Engineer: The target is the protein component of ribonuclease P from Gammaproteobacteria: MTASNPSQALLRRTAGFPRLKRLTKAKDFGRVFANPTRSSDRYFTALSHPNTGNTARLGLTVSRRIARNAVDRNRLKRLVREVFRCQQDLPLLDFVVLANKAAPAAENRVLRDSLQRHFDILVARMD

The starting binder is a nanobody of 113 residues: EVQLVESGGGVVQPGGSLRLSCVASRIISDLINMAWYRQTPGNQRDWLATIIDTGSKYYADSVKGRFTVSRDNAKNTVYLQMNSLRPEDTALYYCRDLVNDYWGQGTLVTVSS

Predicted complex (target, then binder):
Amino acid sequence: MTASNPSQALLRRTAGFPRLKRLTKAKDFGRVFANPTRSSDRYFTALSHPNTGNTARLGLTVSRRIARNAVDRNRLKRLVREVFRCQQDLPLLDFVVLANKAAPAAENRVLRDSLQRHFDILVARMD
Amino acid sequence: EVQLVESGGGVVQPGGSLRLSCVASRIISDLINMAWYRQTPGNQRDWLATIIDTGSKYYADSVKGRFTVSRDNAKNTVYLQMNSLRPEDTALYYCRDLVNDYWGQGTLVTVSS
């Protein structure tokens, strides 16, 4: 019957979003940076590396050097998370997305298309 | 064509310190997301440290606590401060621009007793 006690079952139900997992630990970022698969254009640099967990995870960053005001930074972060969340059946990869200089000035549609292409490329290049 | 230029390598005794520099013109790179690697003859390049545009820093376990990566935006320069150097740190050290995938030519560090 059940594989866990009520507390663990509750934690699994609240283990966050079904499609969104966040990279938070410096060790996990370091693993991606050590030997990434990469895809880049003028809007984003996307990196990936296989993980040993049970889901794809996303780390992202937008600095004040890329987008000076918080509204622009939050817009970019929201777009990256939305595109990631909408991916279906992602392999067990950790993704790191870095915004590039042209991203803040670009329209949302252009940015979504760029991100979609990067995710498609990184999944296709899975080694 | 040279994209990034490393400097600051040299010969040092065990326990010593060196500071490596990586510089580029702003036309080539703003040095926003940068990493350091090293390579010994016959081996693959080993990742050492990364500094990203937010200033967050990441280190390989082998150098954590001894090496510090930093950036000086005014000089468009990234540094690797290397303390408590050991003979096994002897290598050719490279910086890499993670956005554009540019590499420098390397600067040699020799730690000899």

How does it sit?

Analyst: The structures and binding effects I describe are computed, not measured, so they may be mistaken. Numbering runs sequentially along each chain, not by an antibody scheme. The binder's framework W47 and CDR2 residues T50, I52 and Y58 cover a helical patch around target F33. Binder D53 and T54 meet target S63, while D30 in CDR1 reaches target R65 and K101. In CDR3, the backbone of L98 and V99 hydrogen-bonds to the target strand carrying R38 and S40, and D101 forms a salt bridge with that R38.

Engineer: The first step combines Y58H and D101G. Binder Y58 lies against target A26, F29 and F33, and D101 has its salt bridge. What happens?

Analyst: The pair is predicted to destabilize the complex. H58 keeps target F29 and F33 but loses A26, and G101 hardly reaches target R38, although binder N100 gains a backbone hydrogen bond there. Either the smaller ring or the lost charge pairing could be responsible.

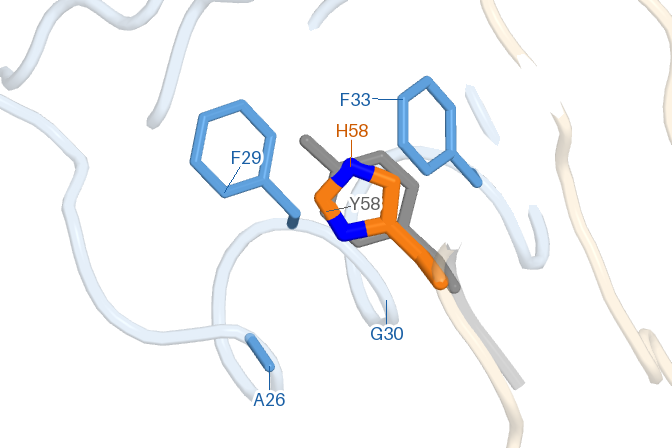
Y58H beside target A26, F29, G30 and F33, with the old side chain gray, the new one orange and target residues blue. Only one of the repeated predictions is pictured each time, with dashes for its possible hydrogen bonds; the text counts only contacts that most of the models share.

Engineer: What about D53S in CDR2? The aspartate rests against target S63 and hydrogen-bonds to it.

Analyst: The modelled interface improves, and this design becomes the incumbent. S53 only grazes target S63 and R65, so the contacts do not explain the gain.

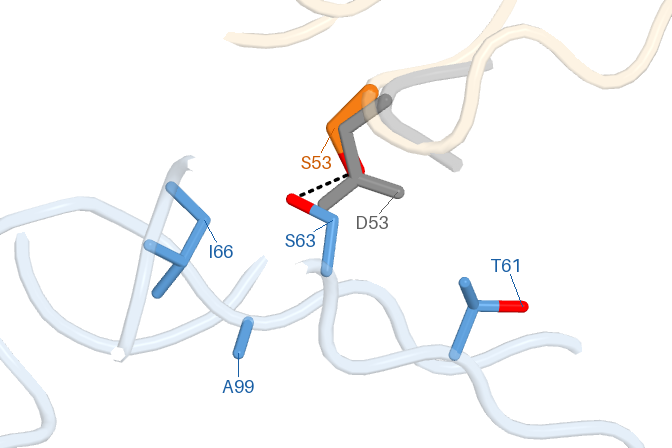
D53S with target T61, S63, I66 and A99.

Engineer: Next come Y58A and R96W. The tyrosine covers the helical patch, while R96 in CDR3 just brushes target R38.

Analyst: The modelled interface deteriorates sharply. W96 finds target P36, but A58 retains only target F33. Stripping a broad ring from a hydrophobic surface is a likely cost, though the two changes are not separated.

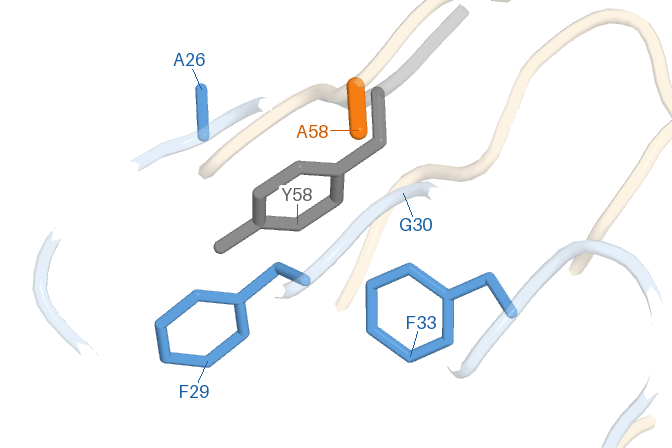
Y58A with target A26, F29, G30 and F33.

Engineer: And I52L with V99R? Binder I52 touches target F33 and T61, and the V99 backbone bonds to target R38 and S40.

Analyst: Together they are predicted to destabilize the complex. L52 trades target T61 for target L98. R99 reaches target N100 and keeps the S40 bond, but loses the one to R38. That arginine now pairs with binder N100 and D101 and sits close to the like-charged binder R96. Altered packing or extra positive charge near a basic target may be at fault.

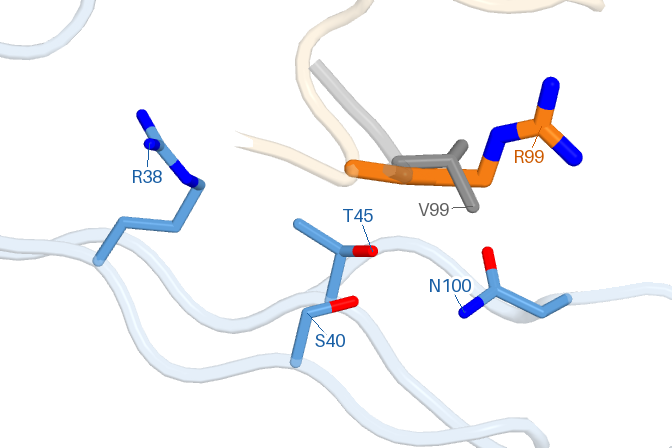
V99R with target R38, S40, T45 and N100.

Engineer: Take S53A and Y58T. The serine lightly contacts target S63 and R65, and the tyrosine spans A26, F29 and F33.

Analyst: A large destabilization is predicted. A53 stays marginal, and binder D30 gains a backbone bond to target R65, but T58 touches only target A26. Threonine is probably too short to cover the two phenylalanines.

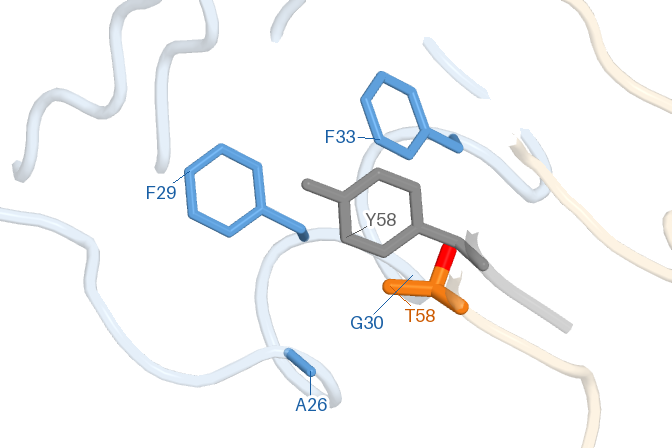
Y58T with target A26, F29, G30 and F33.

Engineer: How does I32V fare alone? This CDR1 isoleucine sits at the fringe of target R65 and I66.

Analyst: The modelled interface deteriorates. Valine, one carbon smaller, still skims target R65 but no longer reaches I66. Even that light hydrophobic contact may matter, or the isoleucine may help shape its own loop.

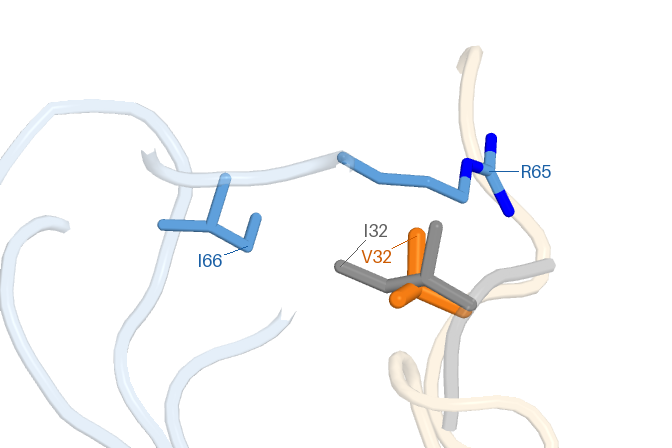
I32V with target R65 and I66.

Engineer: Now D30G and R96D. Binder D30 forms a salt bridge with target K101, and R96 is only just in reach of target R38.

Analyst: The prediction is essentially unchanged, so the incumbent stays. G30 has no lasting contact, while D96 forms a salt bridge with target R38. Binder V99 now leans on target S40, but the backbone bonds from binder L98 and V99 to that strand disappear. Gains and losses may cancel.

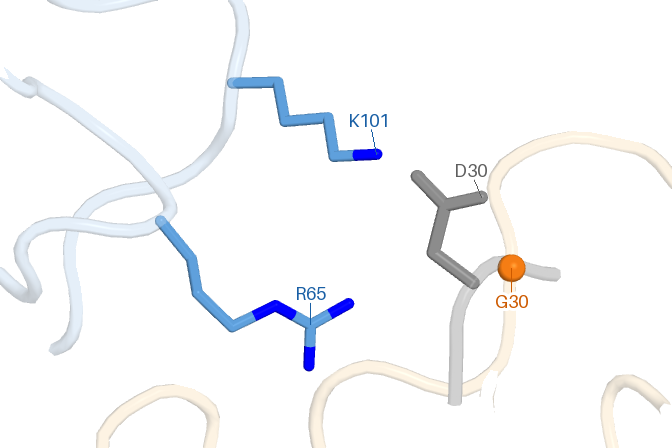
D30G with target R65 and K101.

Engineer: What do K57E and L98Y do? K57 in CDR2 makes no persistent contact, and binder L98 holds target R38 through its backbone.

Analyst: They are predicted to stabilize the complex greatly, and both pass into the incumbent. Y98 keeps the backbone bond, lies against target F33, P36 and L47, and hydrogen-bonds to the F33 backbone. Binder framework Y37 also gains a bond to the backbone of target A34. A ring that fills a hydrophobic hollow and anchors its polar tip is the likelier explanation. E57 still touches nothing, but its charge could help at a distance.

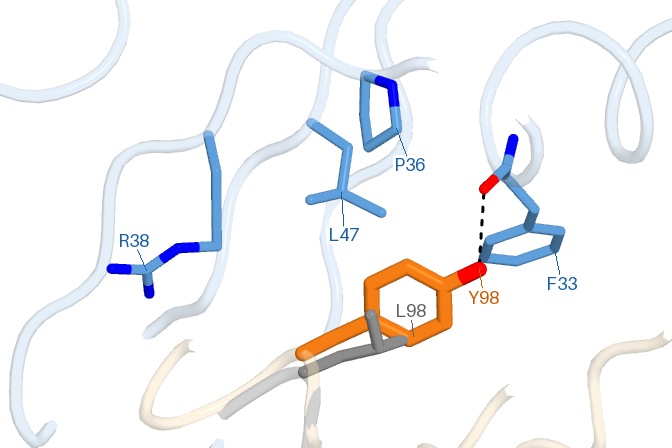
L98Y with target F33, P36, R38 and L47.

Engineer: Then V99A with N100H, both in CDR3. V99 bonds through its backbone to target R38 and S40, and binder N100 scarcely meets R38.

Analyst: The modelled interface holds level. A99 keeps those bonds and H100 remains peripheral, so neither side chain seems to contribute much.

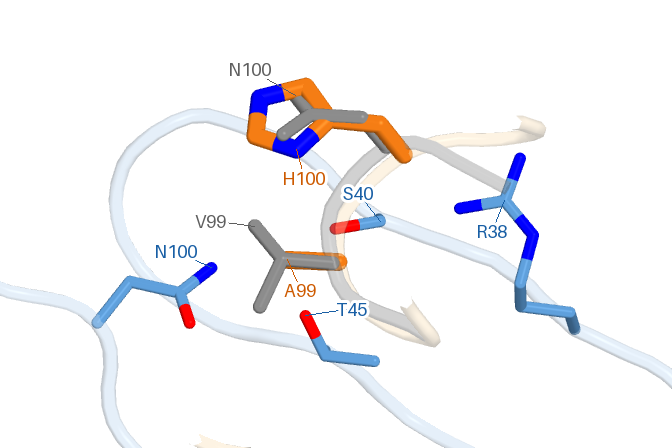
V99A and N100H with target R38, S40, T45 and N100.

Engineer: And V99A by itself, starting from the same backbone bonds?

Analyst: No real change is predicted, and the incumbent keeps valine. The bonds to target R38 and S40 persist, as expected when the main chain makes them. This also suggests that the histidine was not masking an effect.

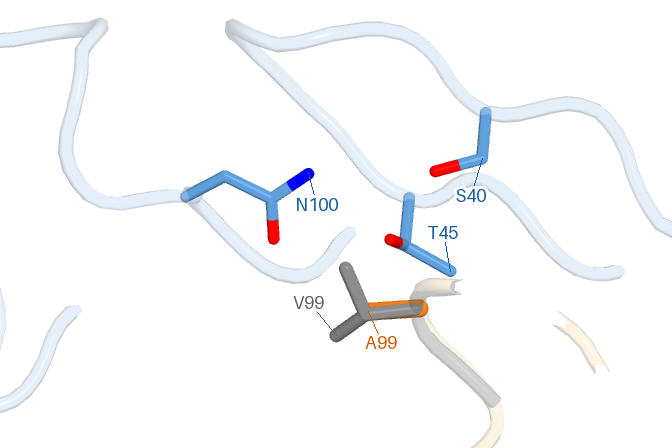
V99A with target S40, T45 and N100.

Engineer: Consider Y98F and D101F. Y98 fills the hollow and bonds to the target F33 backbone, while D101 has a salt bridge with target R38.

Analyst: Here the modelled interface deteriorates badly. F98 keeps target F33, L47 and its backbone bond to R38, but loses P36 and the hydroxyl's bond. F101 touches R38 without pairing charges. The bonds from binder Y37 to target A34 and from binder V99 to target S40 also go. The missing hydroxyl is a plausible cause, but the lost acid could share the blame.

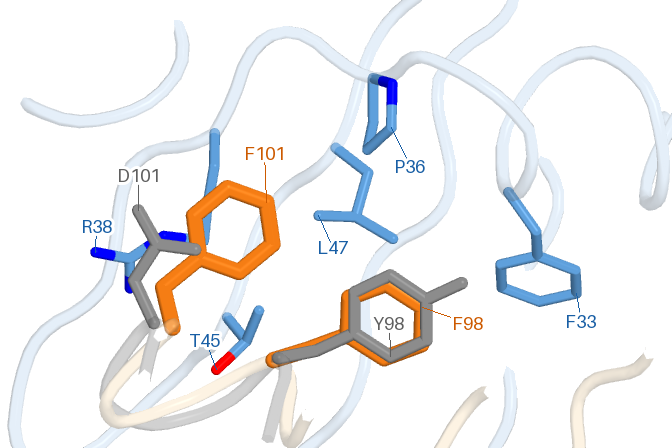
Y98F and D101F with target F33, P36, R38, T45 and L47.

Engineer: What of N100E, where the binder's asparagine grazes target R38?

Analyst: It is predicted to leave stability about where it is. The glutamate also only grazes R38, with no salt bridge. Placing an acid near an arginine is evidently not enough here.

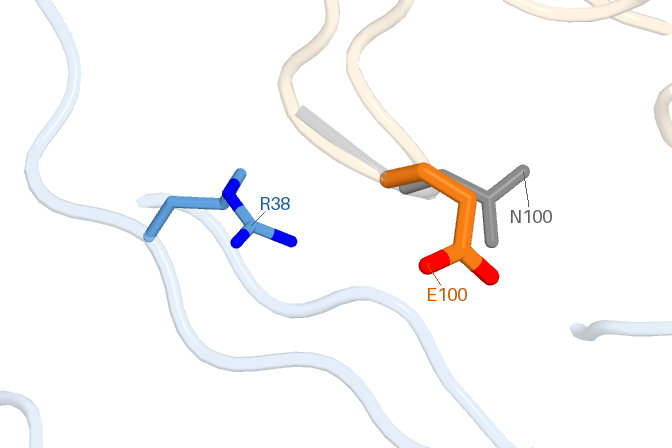
N100E with target R38.

Engineer: Next, S53A and Y58F. In this incumbent S53 hydrogen-bonds to target S63, and Y58 still covers A26, F29 and F33.

Analyst: The modelled interface neither improves nor deteriorates appreciably, and neither change is kept. A53 bonds to target S63 through its backbone, and F58 covers the same patch as tyrosine. The hydroxyl at 58 looks dispensable.

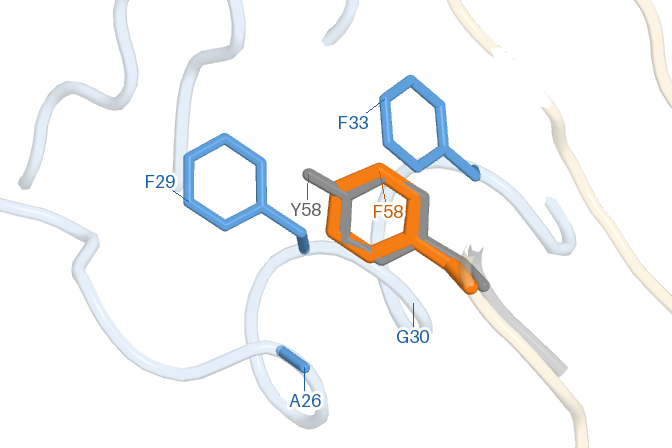
Y58F with target A26, F29, G30 and F33.

Engineer: And S53A with Y58L, replacing that same serine bond and ring?

Analyst: That combination is predicted to destabilize the complex strongly. A53 again makes its backbone bond, and L58 still contacts target A26, F29 and F33. Only position 58 differs from the previous step, so the loss belongs to leucine. A flat aromatic face probably fits the target's phenylalanines better than a branched chain touching the same residues.

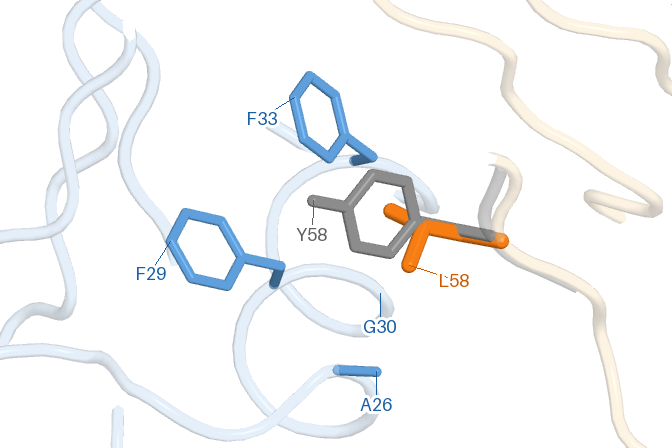
Y58L with target A26, F29, G30 and F33.

Engineer: How about Y58S and V99T? The tyrosine sits on the helical patch, and the valine's backbone holds target R38 and S40.

Analyst: A steep deterioration shows in the modelled interface. T99 preserves the backbone bonds, whereas S58 reaches only target F33. Since position 99 tolerates alanine, the missing ring is the likelier cause.

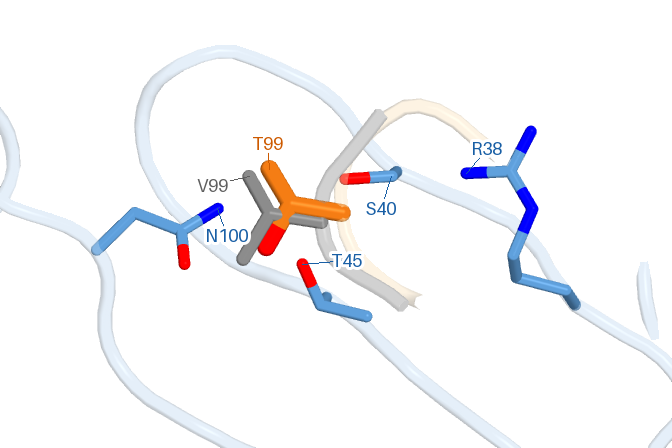
V99T with target R38, S40, T45 and N100.

Engineer: Now N33A and S53D. Binder N33 in CDR1 rests against target L98, and S53 hydrogen-bonds to target S63.

Analyst: These are predicted to stabilize the complex, giving a new incumbent. A33 hardly touches target L98, but binder I52 now does, and binder I32 settles against target I66 and N100. D53 both bonds to and rests on target S63, while binder N73 loses its bond to target R65. Removing the asparagine may let hydrophobic neighbors close in. Replacing D53 helped earlier, so either A33 drives this gain or the preference at 53 depends on its surroundings.

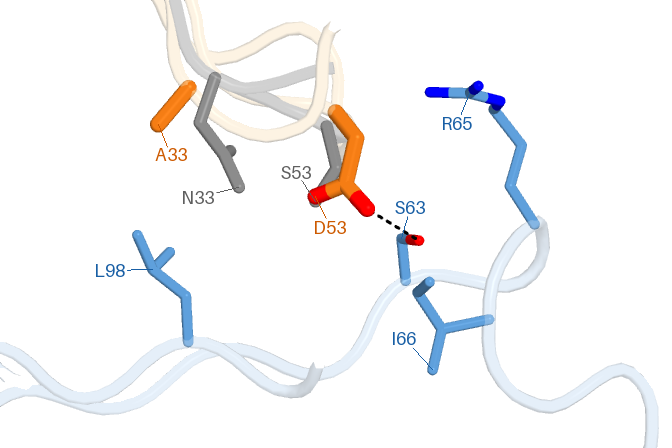
S53D and N33A with target S63, R65, I66 and L98.

Engineer: What does Y98W do? The tyrosine touches target F33, P36 and L47 and bonds to the F33 backbone.

Analyst: The modelled interface deteriorates severely. W98 touches the same residues and keeps the backbone bond to target R38, yet the bond to F33 vanishes, as do binder Y37's bonds to the backbone of target F33 and A34. With phenylalanine also lacking that bond, the site appears to need tyrosine's particular shape and hydroxyl.

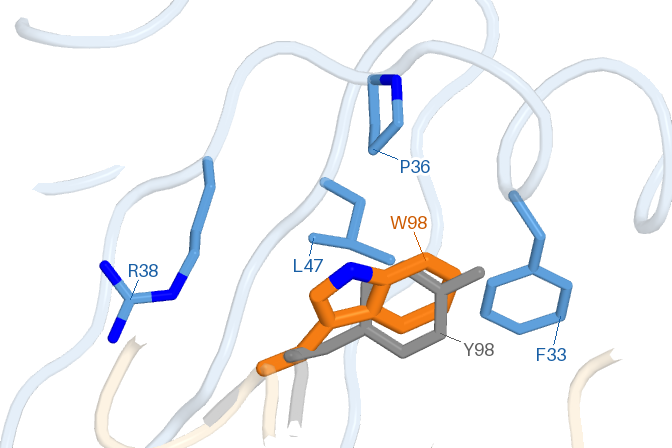
Y98W with target F33, P36, R38 and L47.

Engineer: And D30G with D101G? Binder D30 has a backbone bond to target R65 and a salt bridge with K101. In this incumbent, D101 simply rests against target R38.

Analyst: Little difference is predicted, and the incumbent stands. G30 loses its contacts, G101 only skims target R38, and binder R96 picks up target P36. These acids seem to contribute little here, unless the new contact compensates.

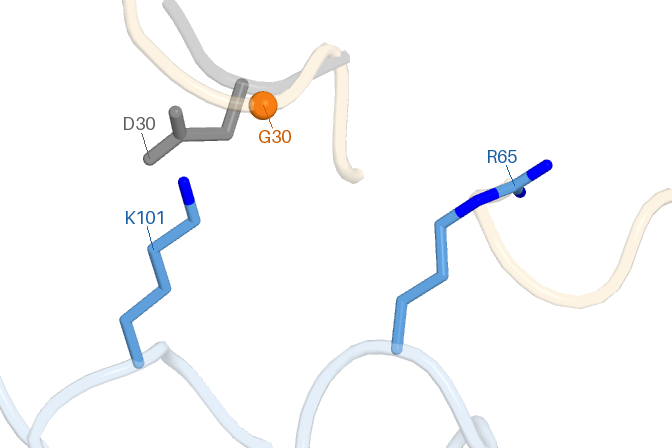
D30G with target R65 and K101.

Engineer: Which design comes out best overall?

Analyst: The one carrying N33A, K57E and L98Y, with position 53 back at its original aspartate. Its modelled interface is confident and greatly improved over the start.

Its sequence is: EVQLVESGGGVVQPGGSLRLSCVASRIISDLIAMAWYRQTPGNQRDWLATIIDTGSEYYADSVKGRFTVSRDNAKNTVYLQMNSLRPEDTALYYCRDYVNDYWGQGTLVTVSS

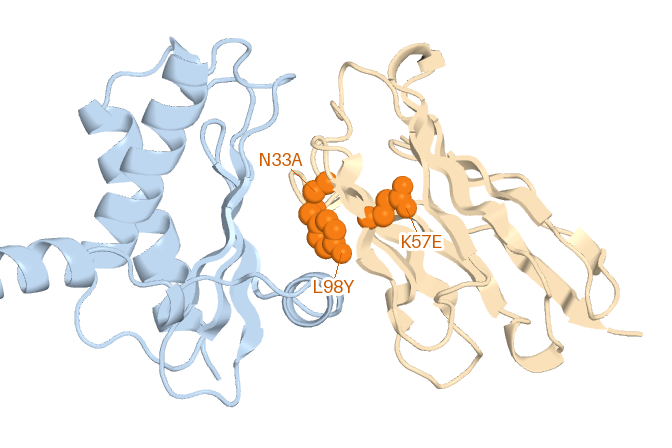
The final complex, with the target pale blue, the binder pale orange and side chains that differ from the start as orange spheres.

Engineer: So what does this target want from a binder?

Analyst: The predictions favor aromatic cover around target F33. Binder position 58 needs tyrosine or phenylalanine against target A26, F29 and F33. Position 98 does best with tyrosine, filling the hollow by target P36 and L47 and bonding to the helix backbone alongside binder Y37. Binder W47, T50 and I52 complete that surface, though W47 and T50 are never varied.

Nearby, the predictions favor isoleucine at binder 32 and, tentatively, alanine at 33 with aspartate at 53. Position 99 works through its backbone and accepts valine or alanine, while 100 is permissive. Salt bridges at the rim look less important than the aromatic core. Avoid small or aliphatic residues at 58, tryptophan at 98 and shortening I32, and be wary of phenylalanine at 98, histidine at 58 and arginine at 99, each seen only alongside another change.